# Tuning a minibinder against a bacterial ABC transporter

The target is an ABC transporter from Bacillales, or possibly a single domain of it. The site is a largely hydrophobic stretch of β-strands, bordered by helices and charged side chains.

Target sequence: MNPAARNQMRREVQVIFQHPSSSLNPCWPVSKIITEPLKNRSQEALPPFLREVSHSEKAMAGRLLEMVGLHPSLIDRVPRQLSGGQQQRVAIARAVSVQPALIICDEPTASLDLSVQSQILQLLKHLQEQCQISYLFISHRLETVYWISDRILTFHEGRLADSFPCGELWDADRHAATLQLIESCR

Starting minibinder, 63 residues: MKKSRREKAQEVLEEIAESLSDAKDALEDIKAYIKNGEPVVAMIHTDKILKAIIESLGAILKS

Predicted structure:
Amino acid sequence: MNPAARNQMRREVQVIFQHPSSSLNPCWPVSKIITEPLKNRSQEALPPFLREVSHSEKAMAGRLLEMVGLHPSLIDRVPRQLSGGQQQRVAIARAVSVQPALIICDEPTASLDLSVQSQILQLLKHLQEQCQISYLFISHRLETVYWISDRILTFHEGRLADSFPCGELWDADRHAATLQLIESCR
Amino acid sequence: MKKSRREKAQEVLEEIAESLSDAKDALEDIKAYIKNGEPVVAMIHTDKILKAIIESLGAILKS
């Protein structure tokens, strides 16, 4: 992939991983981590939510922290000074910073305790609606995907088993593997 | 008749090609869902190859 195509891809697609500690540079403060995708961008290319604070990296970082429900005082912290939930919110802030067309969420709550999982899912839903971002959400938990998604795809033995709108979850006409998954959640 | 190592290798490559084709078909469907007003698409028990492609994309985007 040539450099120009890679830069366009970085503007339009972002990824959130299950373990934020593996994706956050441990030597960088939060301000640098979450604004790194914005590097070398013109002021006119900035998302609307950053334009009034575009005068400094720290001002933009503060805005991004507020968007993910973190206090701007965390701006100078490094990842080891953050909880797992705070690290994941930092990873989300980094992903949202460029207002991408798509965020691929790879098990984004699987490593968190249940109360924190709920908070992260609510945050992701809010950001999706506010920033008009699409998600490709990977999870093994039906309850999670039922709550956040518009459409659910189930796979069995490496093949697509079913595809249906979330509101049709209880339709009886499903692949046997999908029915088994649904039954295990009742 | 016993299968040669070449025949076994060909079978492995054919299984990989089918998995890539299935993943491509799923991604084309997802593109259509998003275009038609379903911006959040979830995948449960994702194919190993599709997940590996997504992980590789993530590594490329971080560099």
């Amino acid at each position: 992939m040539n450099p120009a195509a890679r830069n366009q891809m970085r503007r339009e697609v972002q990824v959130i991983f299950q373990h934020p500690s593996s994706s956050l540079n441990p030597c960088w403060p939060v301000s640098k981590i979450i604004t790194e995708p914005l590097k070398n961008r013109s002021q006119e290319a900035l998302p609307p939510f950053l334009r009034e604070v575009s005068h400094s990296e720290k001002a933009m970082a503060g805005r991004l922290l507020e968007m993910v429900g973190l206090h701007p005082s965390l701006i100078d912290r490094v990842p080891r000074q953050l909880s797992g939930g705070q690290q994941q919110r930092v990873a989300i802030a980094r992903a949202v910073s460029v207002q991408p067309a798509l965020i691929i969420c790879d098990e984004p709550t699987a490593s968190l305790d249940l109360s924190v999982q709920s908070q992260i899912l609510q945050l992701l839903k809010h950001l999706q609606e506010q920033c008009q971002i699409s998600y490709l959400f990977i999870s093994h938990r039906l309850e999670t995907v039922y709550w956040i998604s518009d459409r659910i795809l189930t796979f069995h033995e490496g093949r697509l088993a079913d595809s249906f709108p979330c509101g049709e979850l209880w339709d009886a006409d499903r692949h046997a593997a999908t029915l088994q998954l649904i039954e295990s959640c009742r | 008749m016993k299968k040669s190592r070449r025949e076994k290798a060909q079978e492995v490559l054919e299984e990989i090609a089918e998995s890539l084709s299935d993943a491509k078909d799923a991604l084309e469907d997802i593109k259509a869902y998003i275009k038609n007003g379903e911006p959040v698409v979830a995948m449960i028990h994702t194919d190993k190859i599709l997940k590996a492609i997504i992980e590789s994309l993530g590594a490329i985007l971080k560099s």

The binder has three helices and a short strand, whose backbone pairs with target Y135–S139 on one side and R151–L153 on the other. All structures and changes in binding described here come from prediction, not measurement. Each variant is built from, and compared with, the best design so far, called the reference.

## A26I

Q: What does A26I, a larger side chain in the second helix, do?

A: Predicted affinity increases, and this variant becomes the reference. Alanine and isoleucine both rest against target F155, but the branched side chain probably covers the ring better. Elsewhere, binder L61 loses contact with target V13.

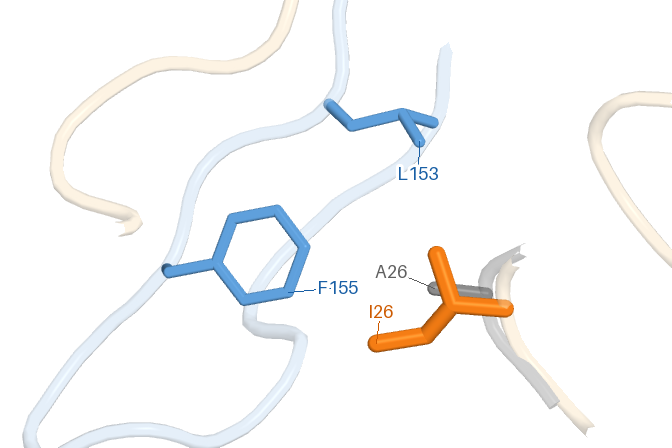
A26I near target L153 and F155, with the old side chain gray, the new one orange and target residues blue. Each close-up shows one of several predicted models, with close polar atoms joined by dashes; the text follows the consensus of the predictions, so the two can differ.

## L13A/E15L/L57E

Q: How does L13A/E15L/L57E, spanning the first and third helices, fare?

A: It ranks far worse and is dropped. In the reference, L13 touches target L102, E15 meets target M1 and M9, and L57 lies against target V13 and I104. The variant cannot be placed reliably. Trimming one leucine and putting a charge in place of another plausibly spoils hydrophobic packing, though no single substitution can be blamed.

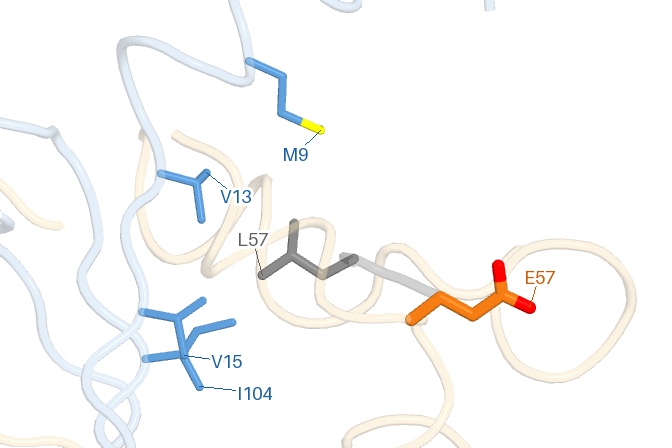
L57E laid onto the reference pose, near target V13, V15 and I104.

## V41N

Q: What happens when V41N makes the binder's strand more polar?

A: Predicted binding is greatly reduced, so valine stays. V41 forms backbone hydrogen bonds with target Y135 and F137 and contacts target L136 and L153. Asparagine gives no dependable pose, perhaps because it lacks valine's compact, strand-favoring shape.

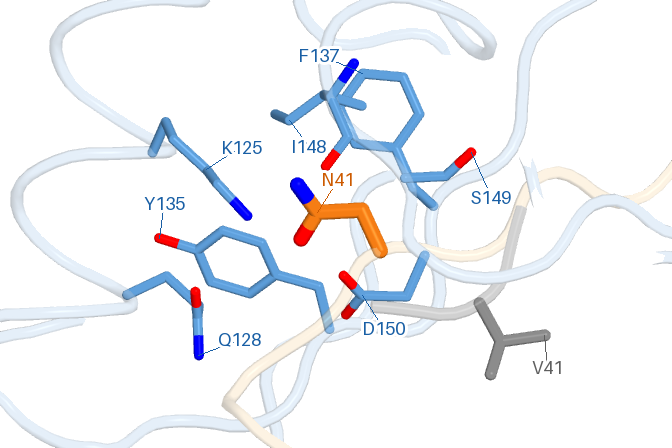
V41N overlaid on the reference pose, near target Y135, F137 and S149.

## E38W

Q: What comes of E38W, in the loop before the strand?

A: The modelled interaction gets much weaker, and glutamate is kept. E38 sits against target D150 and R151, forming a salt bridge with the arginine. Tryptophan removes the charge and adds bulk, either of which might explain why no convincing complex emerges.

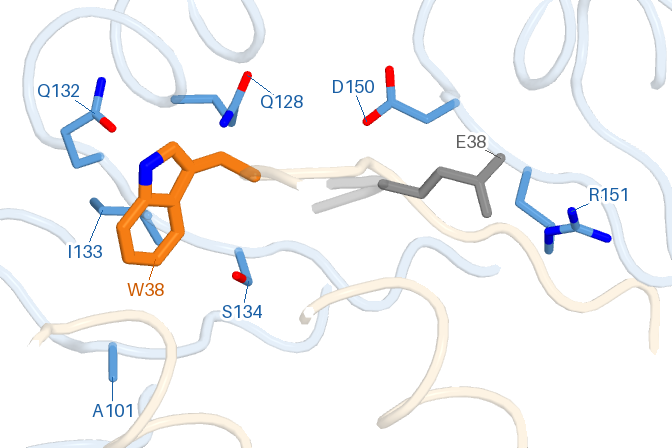
E38W laid onto the reference pose, near target S134, D150 and R151.

## I26V

Q: Does shortening a second-helix side chain with I26V matter?

A: Predicted binding is essentially unchanged, and the reference keeps isoleucine. Valine still reaches target F155, while binder V12 gains contacts with target M9 and L102. Either branched hydrophobic residue seems to serve here.

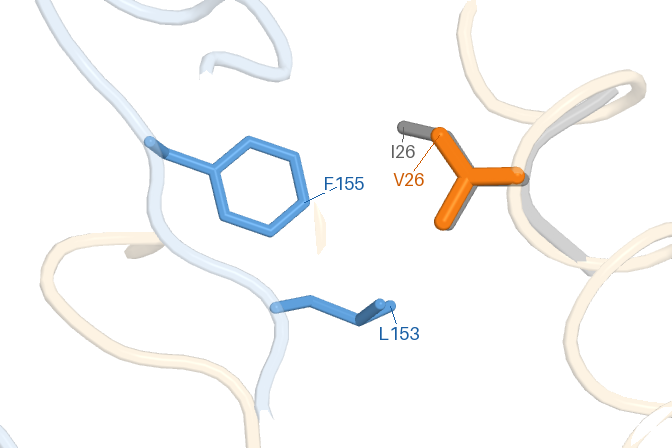
I26V beside target L153 and F155.

## V41F

Q: How does an aromatic ring in the strand, V41F, compare?

A: It ranks far worse and is set aside. No reliable pose remains to show whether valine's pairing with target Y135 and F137 survives. Phenylalanine is hydrophobic too, so size or shape is the likelier problem.

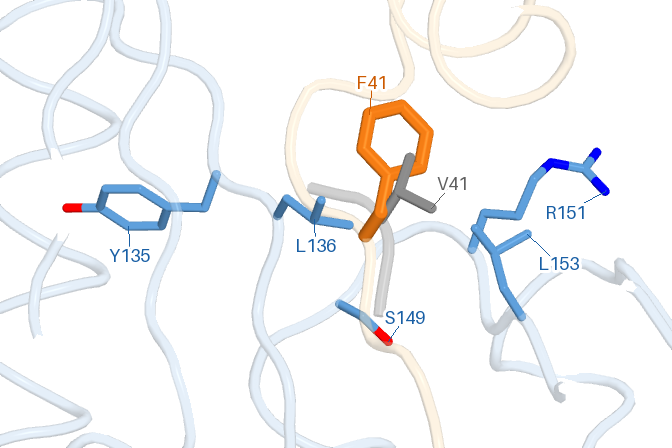
V41F with target Y135, L136, R151 and L153.

## R5Q/L50V/S63Q

Q: What follows from R5Q/L50V/S63Q, in the first helix, third helix and C-terminus?

A: Predicted binding is improved, and all three enter the reference. R5 hydrogen-bonds to target Q99, whereas Q5 bonds to the backbone of target Q99, P100 and C131. V50 retains leucine's contact with target I138 and adds target D106. S63 only grazes target R10, while the Q63 backbone bonds to target R6. Binder Y33 loses touch with target L153. The new hydrogen bonds may help, but the substitutions' effects cannot be separated.

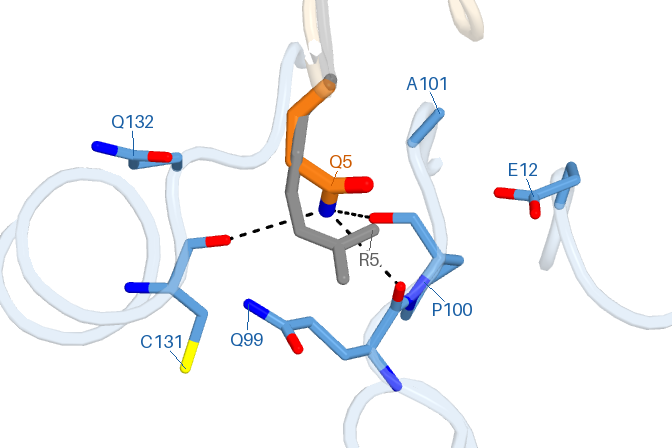
R5Q near target Q99, P100, C131 and Q132.

## A9R

Q: What is the effect of A9R in the first helix?

A: Predicted affinity decreases sharply, so alanine remains. A9 nestles against target A101, but arginine finds no lasting partner. Binder Q5 loses contacts with target P100 and Q132, and binder K8 loses its salt bridge to target E12. The long side chain probably unseats the helix.

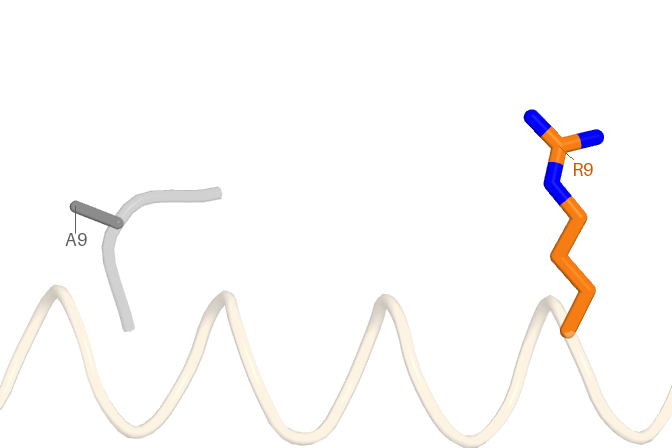
A9R, with the old binder laid onto the new pose.

## V41L

Q: Where does V41L, one extra carbon in the strand, rank?

A: It ranks far worse, leaving the reference as it is. Valine pairs with target Y135 and F137 and touches target L153, while leucine yields no trustworthy placement. Like asparagine and phenylalanine, leucine lacks branching at the β-carbon, a feature that favors strands and may be what matters here.

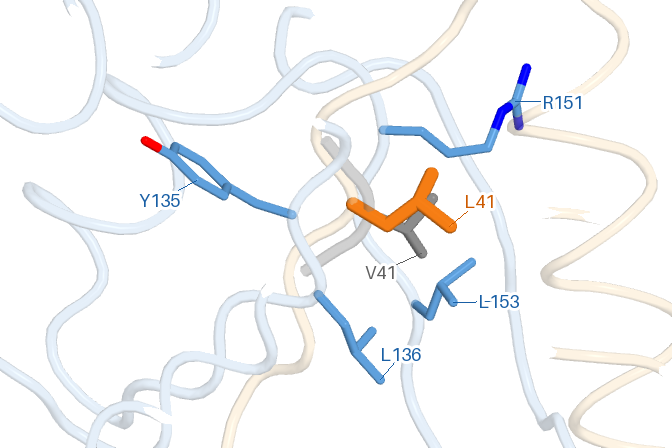
V41L near target Y135, L136, R151 and L153.

## I44H

Q: What does I44H do, just past the strand?

A: The modelled interaction gets weaker, and isoleucine is retained. I44 sits among target H140, L142, V145, I152 and L181. Histidine adds a hydrogen bond to the target H140 backbone but loses target I152 and the backbone pairing with target F155. This mostly nonpolar pocket appears to prefer an aliphatic residue.

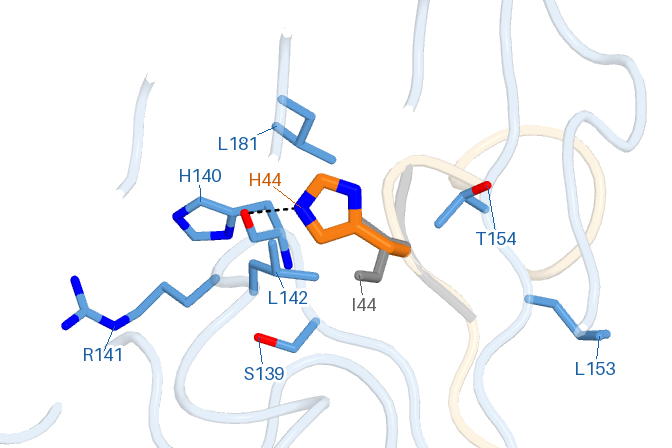
I44H among target H140, L142, L153 and L181.

## I26T/P39L/A42V

Q: How does I26T/P39L/A42V, running from the second helix into the strand, perform?

A: Predicted binding is greatly reduced, and none is carried forward. T26 still meets target F155. L39 keeps its backbone bond to target Y135 but trades target S134 for Q128 and D150. V42 adds target F137 and S149 to alanine's contacts. Crowding or the loss of proline's rigidity could contribute, but the contacts do not settle the cause.

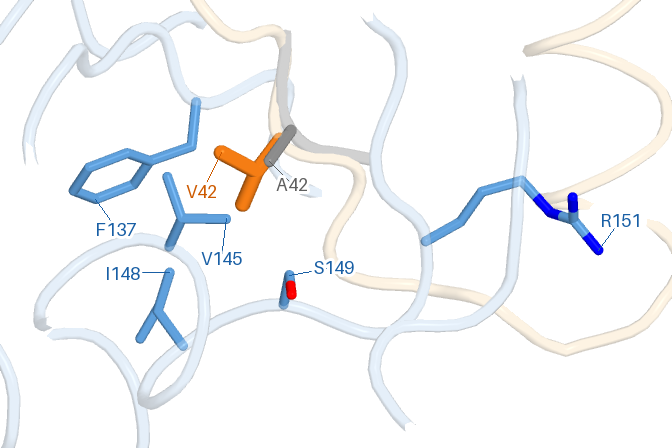
A42V beside target F137, V145 and S149.

## H45N

Q: What results from H45N, in the loop after the strand?

A: The variant ranks better and becomes the reference. Histidine leans on target H140, whereas asparagine only brushes target S139, H140, F155 and L181. Binder Y33 regains target L153. These contacts offer no clear explanation for the gain.

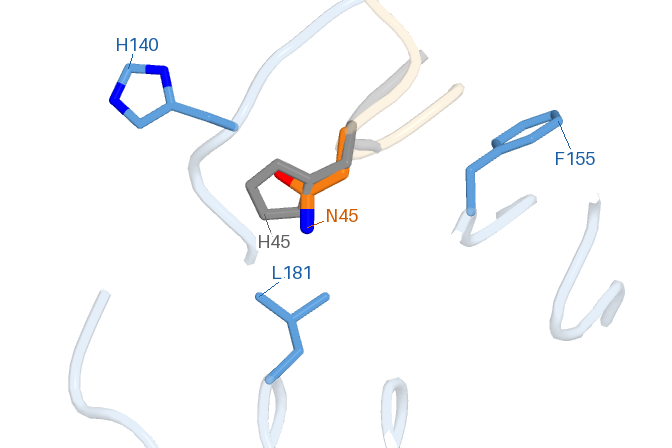
H45N near target H140, F155 and L181.

## T46R

Q: What happens when T46R puts a positive charge in that loop?

A: Predicted affinity increases, and arginine joins the reference. Threonine's contact with target F155 gives way to a salt bridge with target D106, while binder N45 now hydrogen-bonds to the target F155 backbone. Charge pairing probably outweighs the contacts lost elsewhere, including binder Q5's bond to target C131.

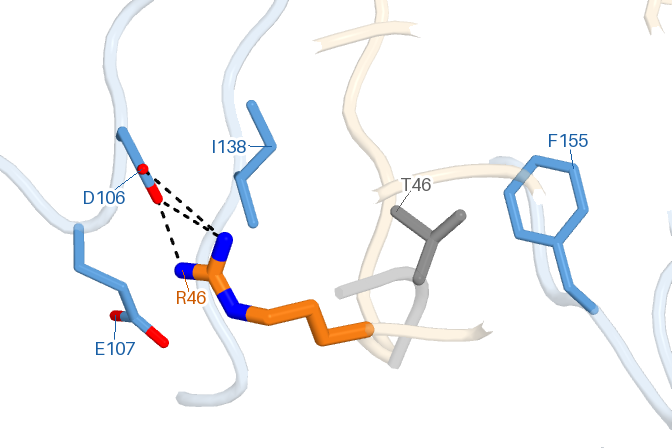
T46R with target D106, E107, I138 and F155.

## V40K/R46P/D47E

Q: How does V40K/R46P/D47E, in the strand and following loop, turn out?

A: Predicted binding is reduced, so the reference stands. K40 keeps valine's contacts, adding a hydrogen bond to target Q128 and a salt bridge to target D150. P46 touches target I138 and F155 but forfeits the bridge to target D106. E47 loses aspartate's bonds to the backbone of target E157 and G158. The loop's losses may outweigh the gains, though no substitution is isolated.

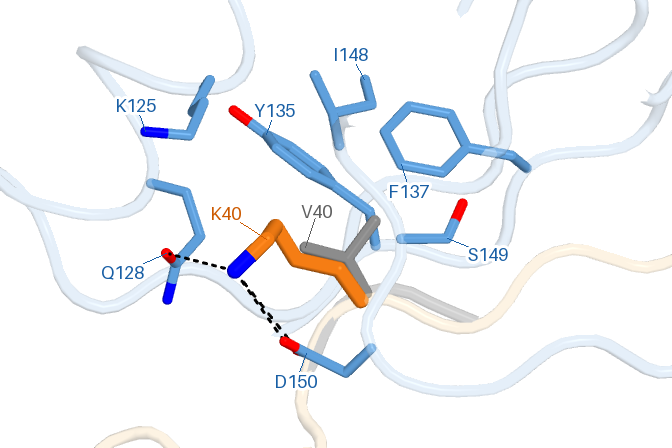
V40K near target Q128, Y135 and D150.

## V41N

Q: How does V41N behave in the current reference?

A: Predicted affinity again decreases steeply, and valine stays. Where valine pairs with target Y135 and F137, asparagine gives no credible pose. The substitutions adopted in between apparently do not loosen this position's requirements.

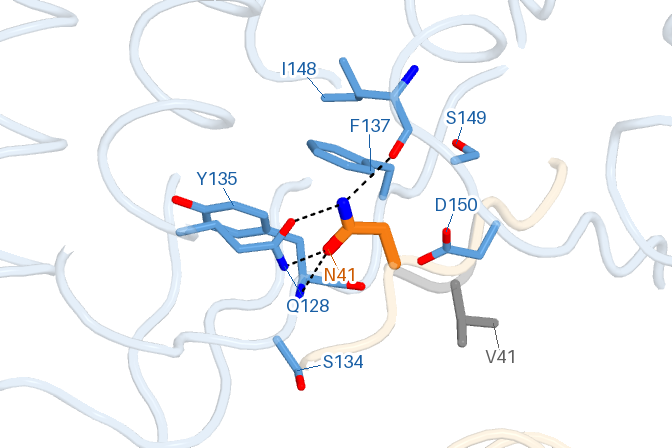
V41N near target S134, Y135, F137 and S149.

## I60R

Q: What does I60R do near the end of the third helix?

A: It ranks about the same and is not adopted. Isoleucine lies against target M9 and R10, while arginine just skims target R10 and V13. The packing at this position seems to contribute little.

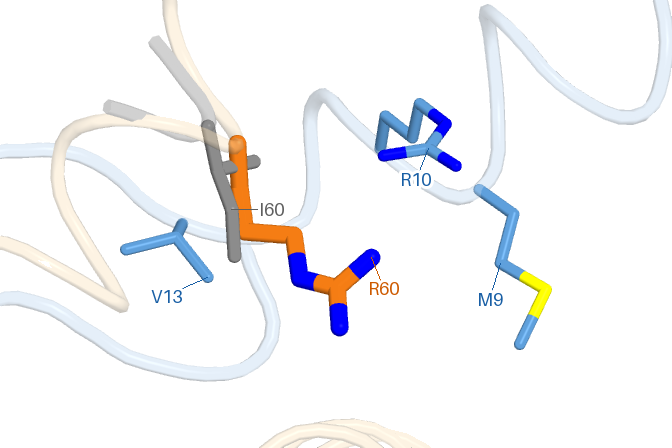
I60R beside target M9, R10 and V13.

## Y33D

Q: How does Y33D, an acid replacing a ring in the second helix, fare?

A: The modelled interaction gets weaker, so tyrosine is kept. Y33 rests on target R151 and hydrogen-bonds to target S163. Aspartate gains a salt bridge to that arginine but loses the serine. Tyrosine's reach and broad surface are probably worth more than the charge pair.

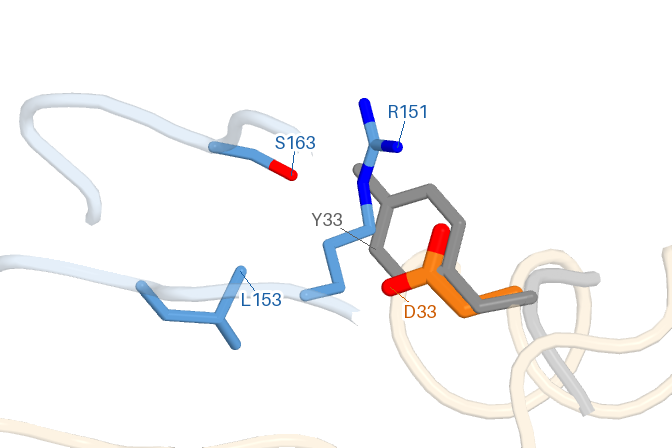
Y33D with target R151, L153 and S163.

## A42I

Q: What comes of enlarging a strand residue with A42I?

A: It ranks far worse and is discarded. A42 touches target V145 and pairs with the backbone of target R151 and L153. With isoleucine the pose shifts, and position 42 instead pairs with target Y135 and F137, normally the partners of binder V41. Binder K8 also loses its bridge to target E12. The extra bulk appears to push the strand out of register.

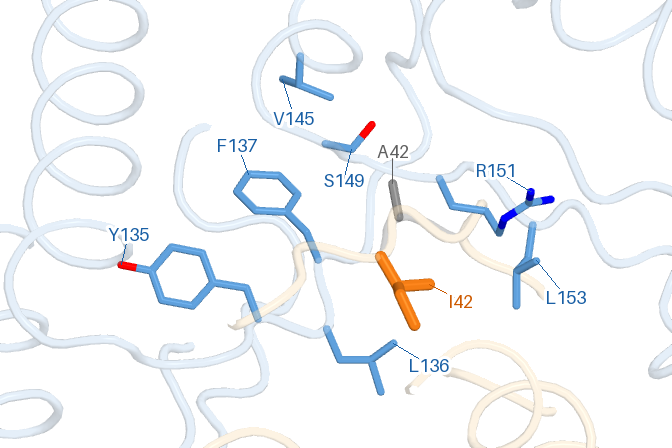
A42I among target Y135, F137, V145 and L153.

## What this target wants from a binder

The best design carries R5Q/A26I/H45N/T46R/L50V/S63Q. It ranks far better than the start, and its interface is predicted with confidence.

Final sequence: MKKSQREKAQEVLEEIAESLSDAKDILEDIKAYIKNGEPVVAMINRDKIVKAIIESLGAILKQ

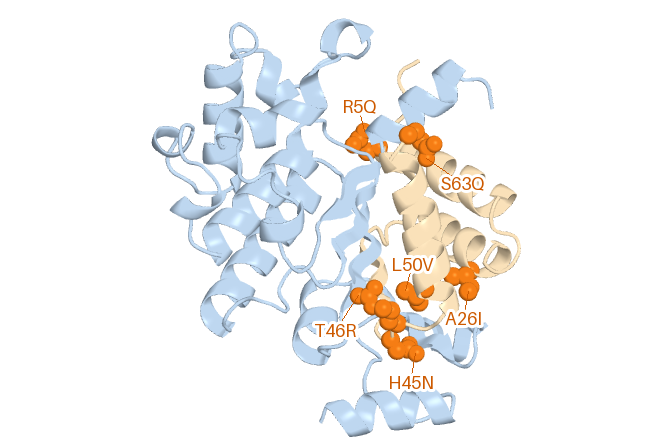
The final complex, with the target pale blue, the binder pale orange and side chains that differ from the start as orange spheres.

The predictions favor a binder whose residues 39–44 pair, backbone to backbone, with the target's strands. Fit matters most here: valine at 41, a small alanine at 42, and isoleucine at 44 for the pocket around target V145 and L181.

Around that core, they favor a branched hydrophobic residue at binder position 26 against target F155, tyrosine at 33 and glutamate at 38 beside target R151, asparagine at 45, and arginine at 46 facing target D106. Binder position 9 does best staying small, while Q5, V50 and Q63 are supported only as a group.

The models argue against replacing binder V41, adding bulk at 9, 38 or 42, and, less certainly, giving up the leucines at 13 and 57. A new salt bridge is no guarantee of stronger predicted binding when it costs existing packing or hydrogen bonds.